# Covering a greasy helical groove with an acidic rim: a nanobody against an Hpt domain

The target is an Hpt domain protein from *Rhodospirillum rubrum*, a small helical protein of a family that passes phosphate groups along bacterial signaling chains. The site poses a mixed chemical problem. Its helices present leucines, valine, isoleucine and phenylalanine (Leu10, Leu14, Leu18, Val22, Leu26, Phe30, Ile63, Leu67), which call for nonpolar partners. Alongside them stand the acidic Glu13, Glu16 and Asp17, with His29, Asn33 and Arg37 adding polar and basic character elsewhere. A binder has to bury the greasy surface without leaving the charged groups badly matched.

The binder is a nanobody that meets this site with the start of its framework, its first loop (CDR1) and its long third loop (CDR3). None of these proteins has been made or tested: every structure and every effect on binding described here is a computed prediction. Residues are numbered sequentially along each chain shown, not by an antibody scheme.

Target sequence: MTMTMLDMGLLNELKEDLGEEVLAGLLAHFIGNSKARLTRLAAALESGALREAGREAHSLKGIAASLGMPDLAAFAGVIEETCRTGDLDSARAQAHGLPELLERTVVSLGDHYTLPNRS

Starting nanobody, the first reference: QVQLVESGGGLVQAGGSLRLSCTASGYTFRLSTLAWYRQAPGKERELVAAISSGGITDYADSVKGRFTISRDNTKNTVSLQMDSLKPEDTAVYYCNAEFSIPEIGFEVDFWGQGTQVTVSS

## Step 1: F110V

This substitution shortens Phe110, near the end of CDR3, to valine. It is predicted to diminish binding. In the reference, the phenylalanine ring rests against the target's Leu18; the valine makes no steady contact with the target. The likely reason is size, since valine is too small to replace the nonpolar surface that the ring supplied. The reference stays as it was.

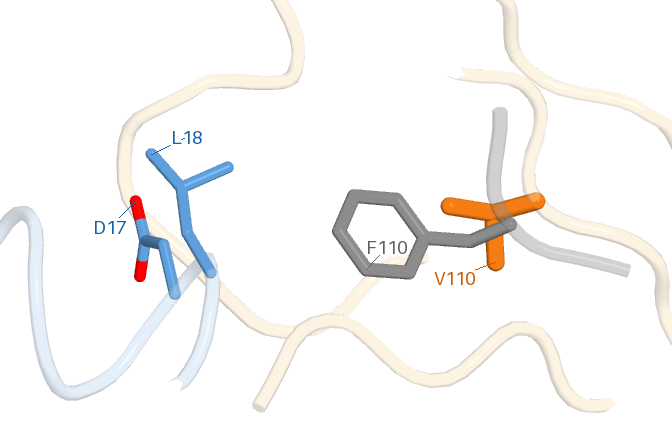
Close-up of F110V, with the old side chain in gray, the new one in orange and the target's Asp17 and Leu18 in blue. The close-ups each come from a single predicted structure, whose polar contacts are dashed; the discussion ignores those that don't recur across predictions.

## Step 2: Y27N

Here Tyr27 in CDR1 becomes asparagine, and predicted binding is essentially unchanged. Tyr27 holds the target's Asp17 through a backbone hydrogen bond, which survives the substitution because it does not depend on the side chain. The asparagine side chain adds a hydrogen bond to the target's Glu13, and the binder's Phe106 now also touches Gly25. These additions bring no predicted gain, perhaps because the aromatic ring is given up in exchange. Tyr27 is kept.

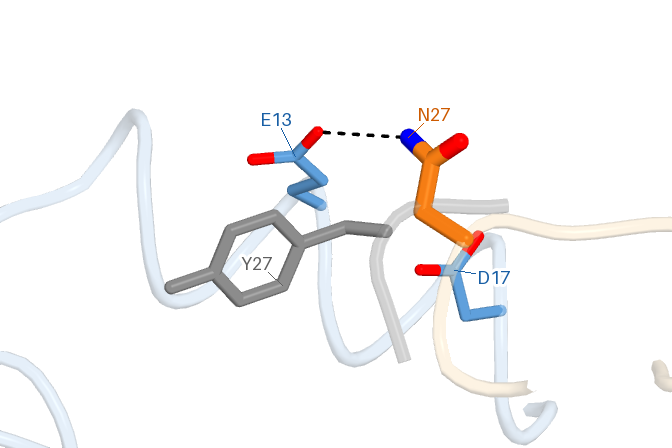
Close-up of Y27N beside the target's Glu13 and Asp17.

## Step 3: E103P

Glu103, in the middle of CDR3, is replaced by proline. The change is predicted to be harmless, with no clear gain or loss. Glu103 reaches the target in two ways, a backbone hydrogen bond to Asn33 and side-chain packing against Ile63, and proline keeps both. The binder's Gln1 also gains a side-chain hydrogen bond to the backbone of Leu18. It seems that the negative charge of Glu103 contributes little here, as losing it costs nothing noticeable. The reference does not change.

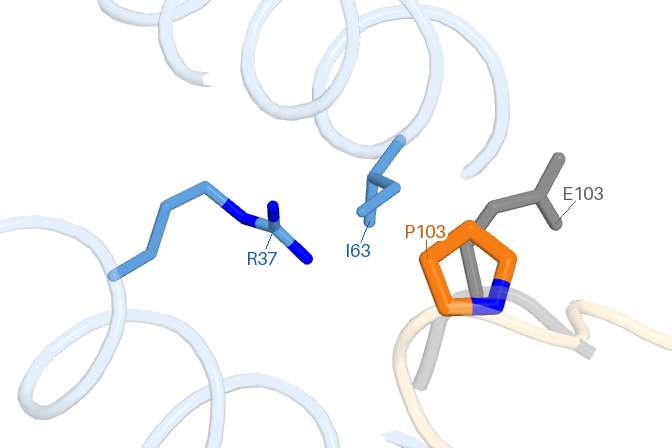
Close-up of E103P near the target's Arg37 and Ile63.

## Step 4: G105S

Gly105 sits between two large nonpolar CDR3 residues, Ile104 and Phe106, and this substitution gives it a small polar side chain. Predicted binding stays about level. The glycine only brushes the target's His29, while the serine makes a hydrogen bond to it through its backbone. That bond does not come from the new hydroxyl group, so it says little in favor of serine's own chemistry. The glycine remains in the reference.

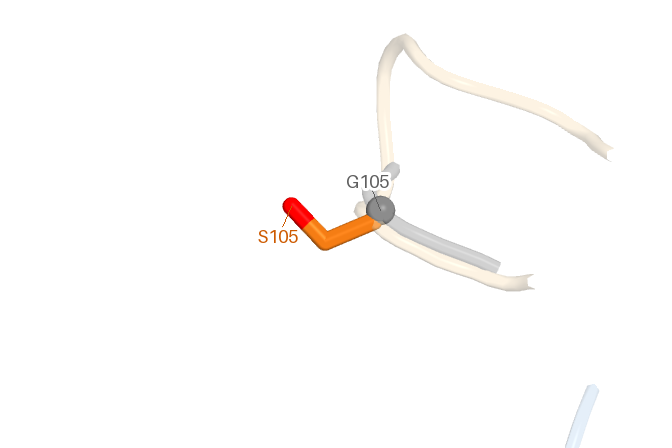
Close-up of G105S, where no target residue is close enough to be drawn.

## Step 5: F106L

Phe106 in CDR3 gives way to leucine, another nonpolar residue but one without a ring. Binding is predicted to be much weaker. The phenylalanine lies against the target's Leu26 and His29; with leucine, the model no longer settles on a trustworthy placement, so there are no new contacts to compare. Loss of the aromatic ring is the plainest explanation, because the nonpolar character is retained. Phe106 stays.

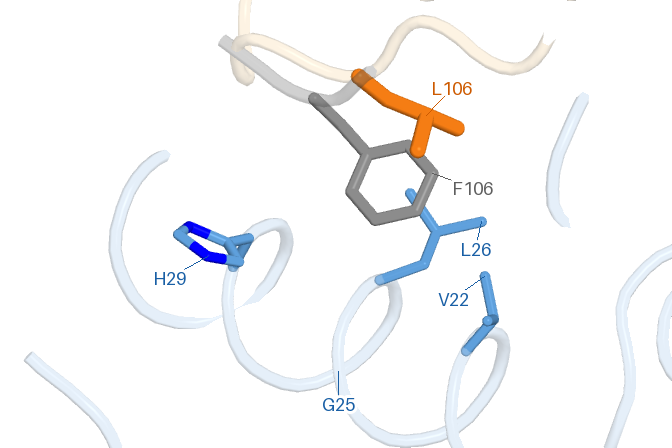
Close-up of F106L with the target's Val22, Gly25, Leu26 and His29.

## Step 6: V108M

Two residues further along CDR3, Val108 becomes the longer, more flexible methionine. This is predicted to leave binding about the same. Both side chains pack against the target's Val22, so one nonpolar contact simply replaces another. Nearby, Ile104 gains a backbone hydrogen bond to His29 while Phe106 loses its packing on that same residue. The valine is retained.

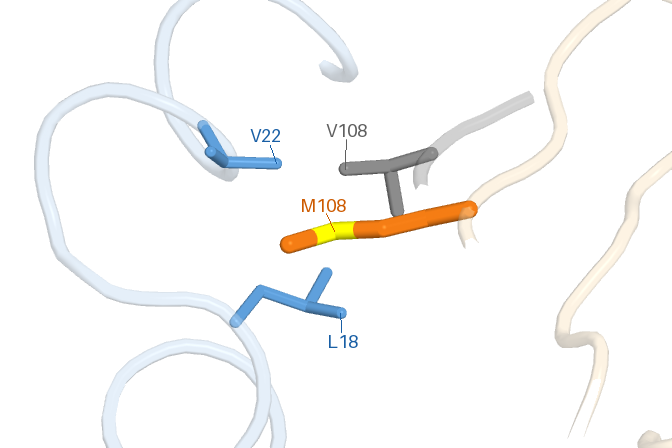
Close-up of V108M beside the target's Leu18 and Val22.

## Step 7: G26V and I101T

Two substitutions arrive together: Gly26 in CDR1 becomes valine, and Ile101 in CDR3 becomes threonine. The pair is predicted to be strongly harmful. In the reference, Gly26 grazes the target's Asp17 and Ile101 packs against Leu67, but the double variant yields no reliable placement. Added bulk at position 26 and added polarity at position 101 are both plausible causes, and this step cannot separate them. Neither is carried forward.

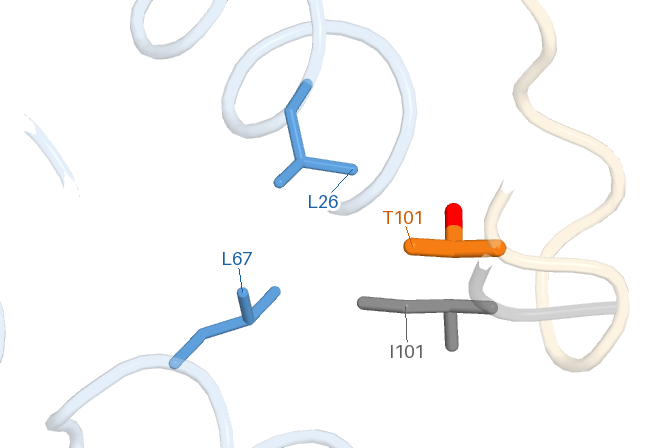
Close-up of I101T, one of the two substitutions, near the target's Leu26 and Leu67.

## Step 8: F99R

Phe99, near the start of CDR3, is exchanged for arginine. The variant is predicted to bind far worse. The ring had packed against the target's Leu18, and the model finds no dependable pose for its replacement. A positive charge might seem attractive with acidic residues on the target, but the known partner of this position is a leucine, and a charged side chain is probably a poor match for it. The reference keeps Phe99.

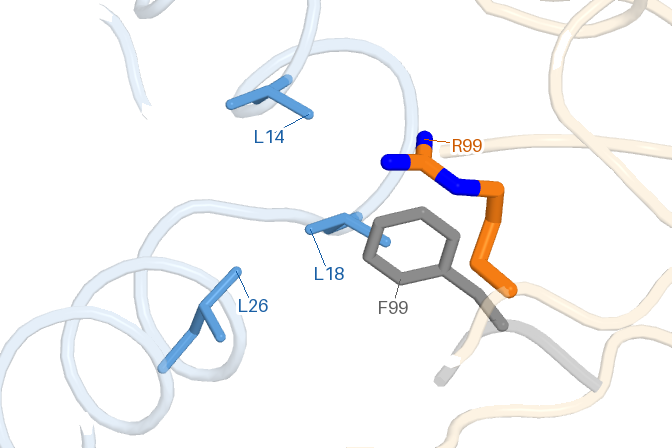
Close-up of F99R with the target's Leu14, Leu18 and Leu26.

## Step 9: F99L and F106H

Both CDR3 phenylalanines change at once, Phe99 to leucine and Phe106 to histidine. Together they are predicted to weaken binding. Leu99 still packs on the target's Leu18, but His106 keeps only His29 and loses Leu26. Elsewhere, Glu103 forms a salt bridge with Arg37, while Ile104 gives up its packing on Asn33. The new salt bridge evidently does not make up for the reduced nonpolar contact, though the share due to each substitution is unknown. Both phenylalanines stay.

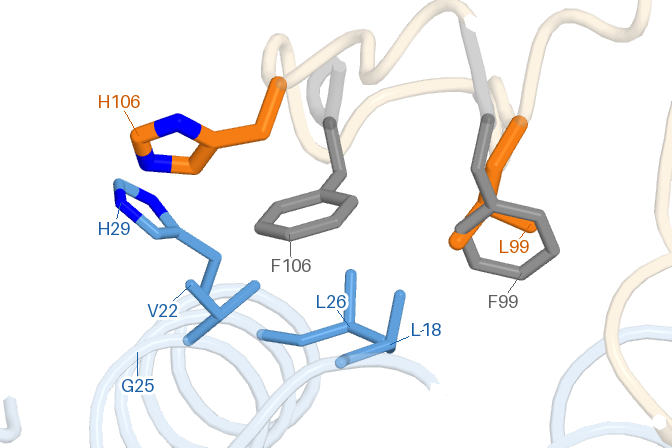
Close-up of F99L and F106H with the target's Leu18, Val22, Gly25, Leu26 and His29.

## Step 10: F106I

This substitution puts isoleucine, a branched nonpolar residue, in place of Phe106. A large loss of binding is predicted. The phenylalanine's packing on the target's Leu26 and His29 has no readable successor, because the model gives no pose that can be trusted. As with leucine in Step 5, greasiness alone appears insufficient at this position, which again points to the ring. Phe106 is still in the reference.

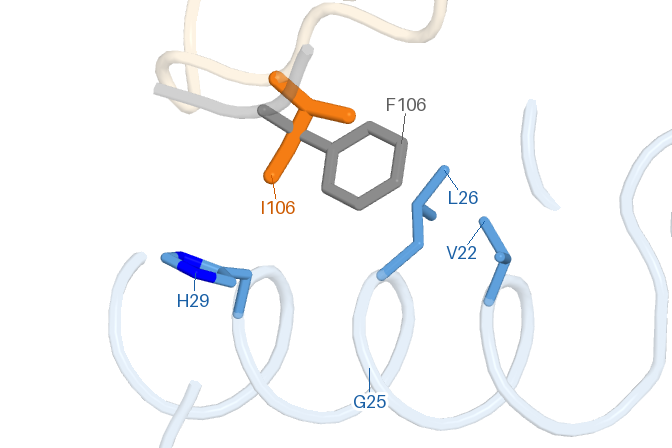
Close-up of F106I with the target's Val22, Gly25, Leu26 and His29.

## Step 11: F99D and G105N

Phe99 becomes aspartate and Gly105 becomes asparagine in the same variant. Together they are predicted to be severely harmful. Before the change, Phe99 packs on the target's Leu18 and Gly105 lies only at the edge of His29; afterward, neither position has a reliable pose. A negative charge facing a leucine, close to the target's acidic residues, is a likely contributor, but the asparagine's part cannot be ruled out. The reference is unchanged.

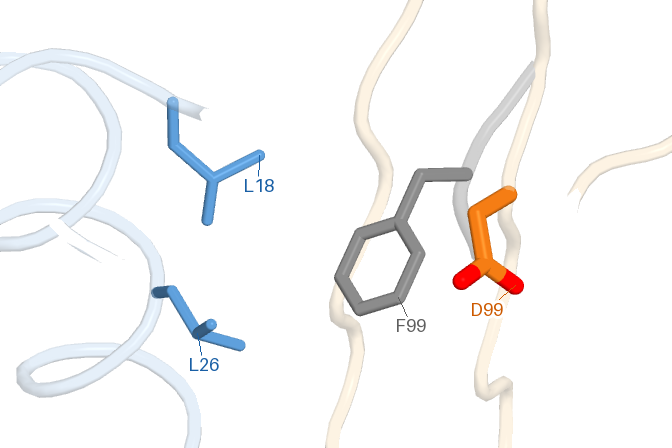
Close-up of F99D, with the variant laid onto the earlier design's pose, near the target's Leu18 and Leu26.

## Step 12: S32N and I101L

Ser32 in CDR1 becomes asparagine, while Ile101 in CDR3 becomes leucine. The pair is predicted to boost binding, and both substitutions enter the reference. Ser32 had no steady contact, and Asn32 merely skims the target's Asp17. Leu101 keeps the packing on Leu67 that Ile101 had. The wider gains are nonpolar: Phe99 now also reaches Leu14 and Leu26, and Gln1 packs on Leu18. Better burial by CDR3 may explain the improvement, but no variant isolates either substitution.

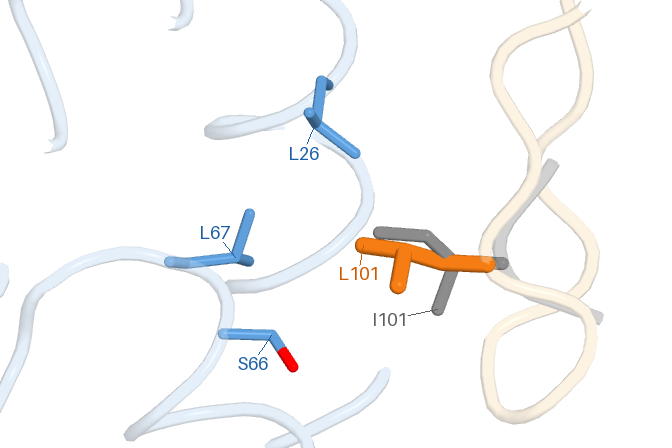
Close-up of I101L, one of the two substitutions, beside the target's Leu26, Ser66 and Leu67.

## Step 13: T28L

Thr28 in CDR1 is replaced by leucine, trading a small polar side chain for a larger nonpolar one. This variant is predicted to bind more tightly, and it becomes the reference. Thr28 holds the target's Asp17 by a backbone hydrogen bond, which Leu28 preserves. The leucine side chain adds packing on Leu10, Glu13, Leu14 and Asp17, and neighboring Tyr27 now packs on Glu16. Phe106 loses its contact with His29, yet the extra nonpolar cover over the leucines probably outweighs that.

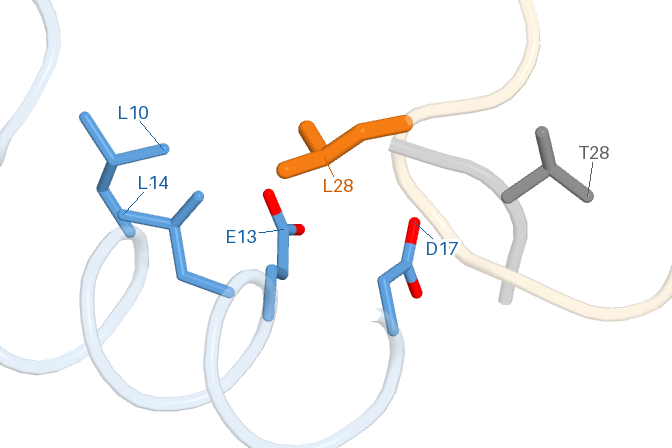
Close-up of T28L with the target's Leu10, Glu13, Leu14 and Asp17.

## Step 14: E98R

At the base of CDR3, Glu98 becomes arginine, reversing the charge. The substitution is predicted to be helpful and joins the reference. Neither side chain has a steady contact with the target, so the contacts do not explain the gain. One possibility is longer-range attraction: the target's side of the interface carries Glu13, Glu16 and Asp17, which should suit a positive charge better than a negative one.

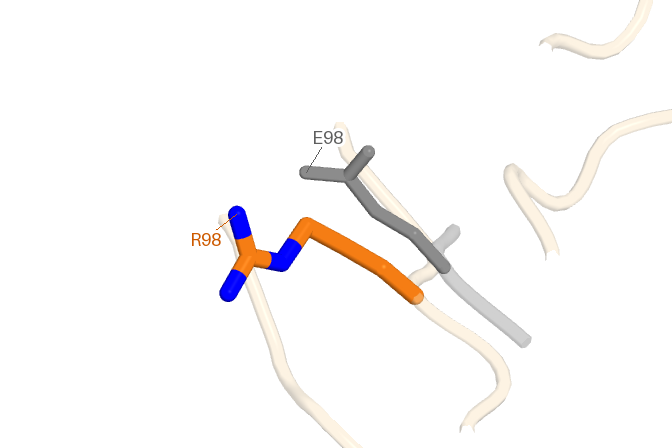
Close-up of E98R, where no target residue is close enough to be drawn.

## Step 15: F99L

Leucine returns at position 99, this time alone and in the improved reference. It is predicted to bind far worse. Phe99 packs on the target's Leu14 and Leu18, whereas Leu99 holds only Leu18. Other contacts go too: Gln1 loses its hydrogen bond to the backbone of Leu18, and Tyr27 no longer packs on Glu13 or Glu16. A new backbone hydrogen bond from Glu103 to Asn33 does not compensate. The smaller, ringless side chain probably covers too little surface. Phe99 stays.

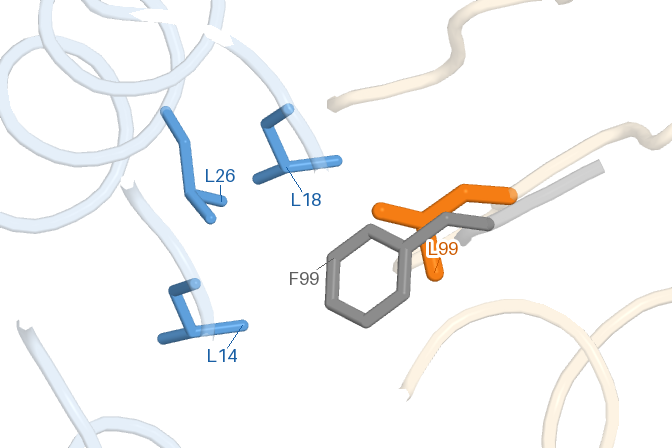
Close-up of F99L with the target's Leu14, Leu18 and Leu26.

## Step 16: I104T and F106V

Two neighboring anchors of CDR3 shrink together, Ile104 to threonine and Phe106 to valine. A large drop in binding is predicted. Ile104 packs on the target's His29, Phe30, Asn33 and Ile63, while Thr104 keeps only Ile63. Val106 still touches both Leu26 and His29, though with a smaller side chain. Lost nonpolar surface is the probable cause, but the two effects remain entangled. The reference holds.

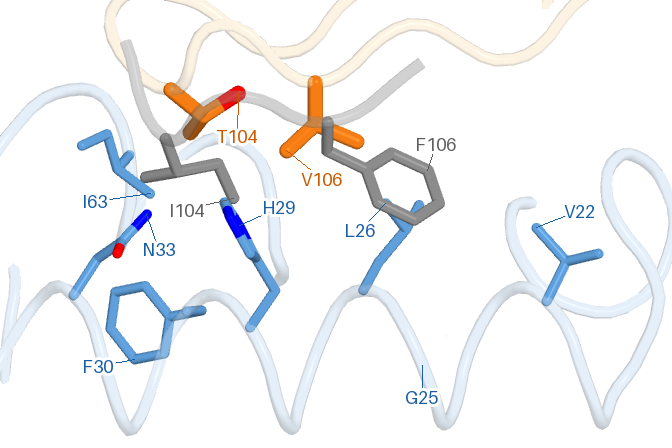
Close-up of I104T and F106V with the target's Val22, Gly25, Leu26, His29, Phe30, Asn33 and Ile63.

## Step 17: N32S and P102E

Asn32 in CDR1 reverts to serine, and Pro102 in CDR3 becomes glutamate. The combination is predicted to be strongly harmful. None of these side chains, old or new, steadily contacts the target, so any effect must be indirect. Around them, Tyr27 loses Glu16, Leu28 trades Glu13 for Leu18, and Phe99 loses Leu14, while Glu103 gains a backbone hydrogen bond to Asn33. An added negative charge near an acidic site may hurt, but the serine cannot be excluded. Both substitutions are dropped.

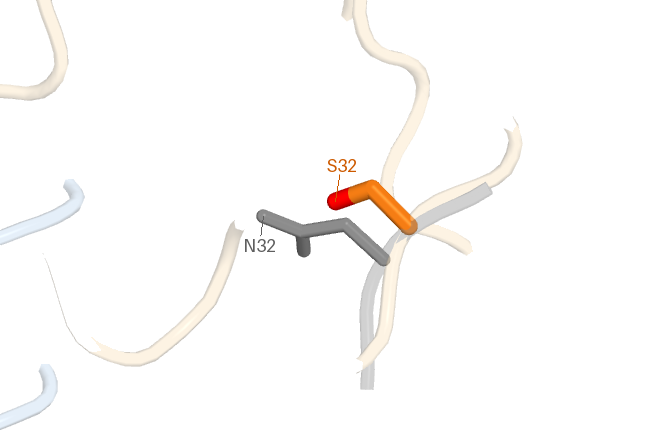
Close-up of N32S, one of the two substitutions, where no target residue is close enough to be drawn.

## The best design

The reference after Step 14 is the best design overall. It carries S32N, I101L, T28L and E98R, and is predicted to bind far better than the starting nanobody.

Final sequence: QVQLVESGGGLVQAGGSLRLSCTASGYLFRLNTLAWYRQAPGKERELVAAISSGGITDYADSVKGRFTISRDNTKNTVSLQMDSLKPEDTAVYYCNARFSLPEIGFEVDFWGQGTQVTVSS

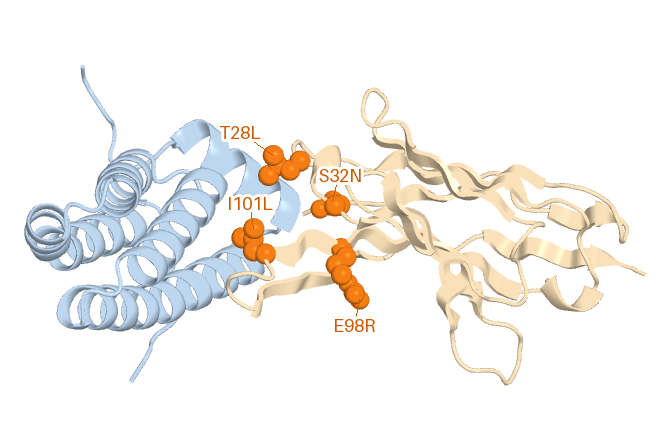
The whole final complex, with the target in pale blue, the binder in pale orange and the side chains that differ from the start as orange spheres.

## What this target wants from a binder

The predictions favor a broad nonpolar CDR3 surface. Position 99 should stay phenylalanine: leucine alone is predicted to be much worse, as is arginine, and aspartate fails in a pair. Position 106 also favors phenylalanine, since leucine and isoleucine each bring a large predicted loss; histidine and valine were tried only alongside other substitutions. A large side chain suits position 110, where valine loses Leu18. Ile104 is worth keeping for its wide contact, although its replacement was never tested alone.

In CDR1, leucine at position 28 is favored because it adds nonpolar cover while its backbone still holds Asp17. Leucine at 101 and asparagine at 32 are favored only as a pair. Arginine is preferred to glutamate at 98, for reasons the contacts do not show.

Some positions look tolerant: asparagine at 27, proline at 103, serine at 105 and methionine at 108 all leave predicted binding about level, though they were tried only in the starting background. The main things to avoid are charge at 99 and ringless replacements at 99 or 106. Caution also applies to G26V with I101T and to N32S with P102E, two harmful pairs whose individual effects remain unresolved.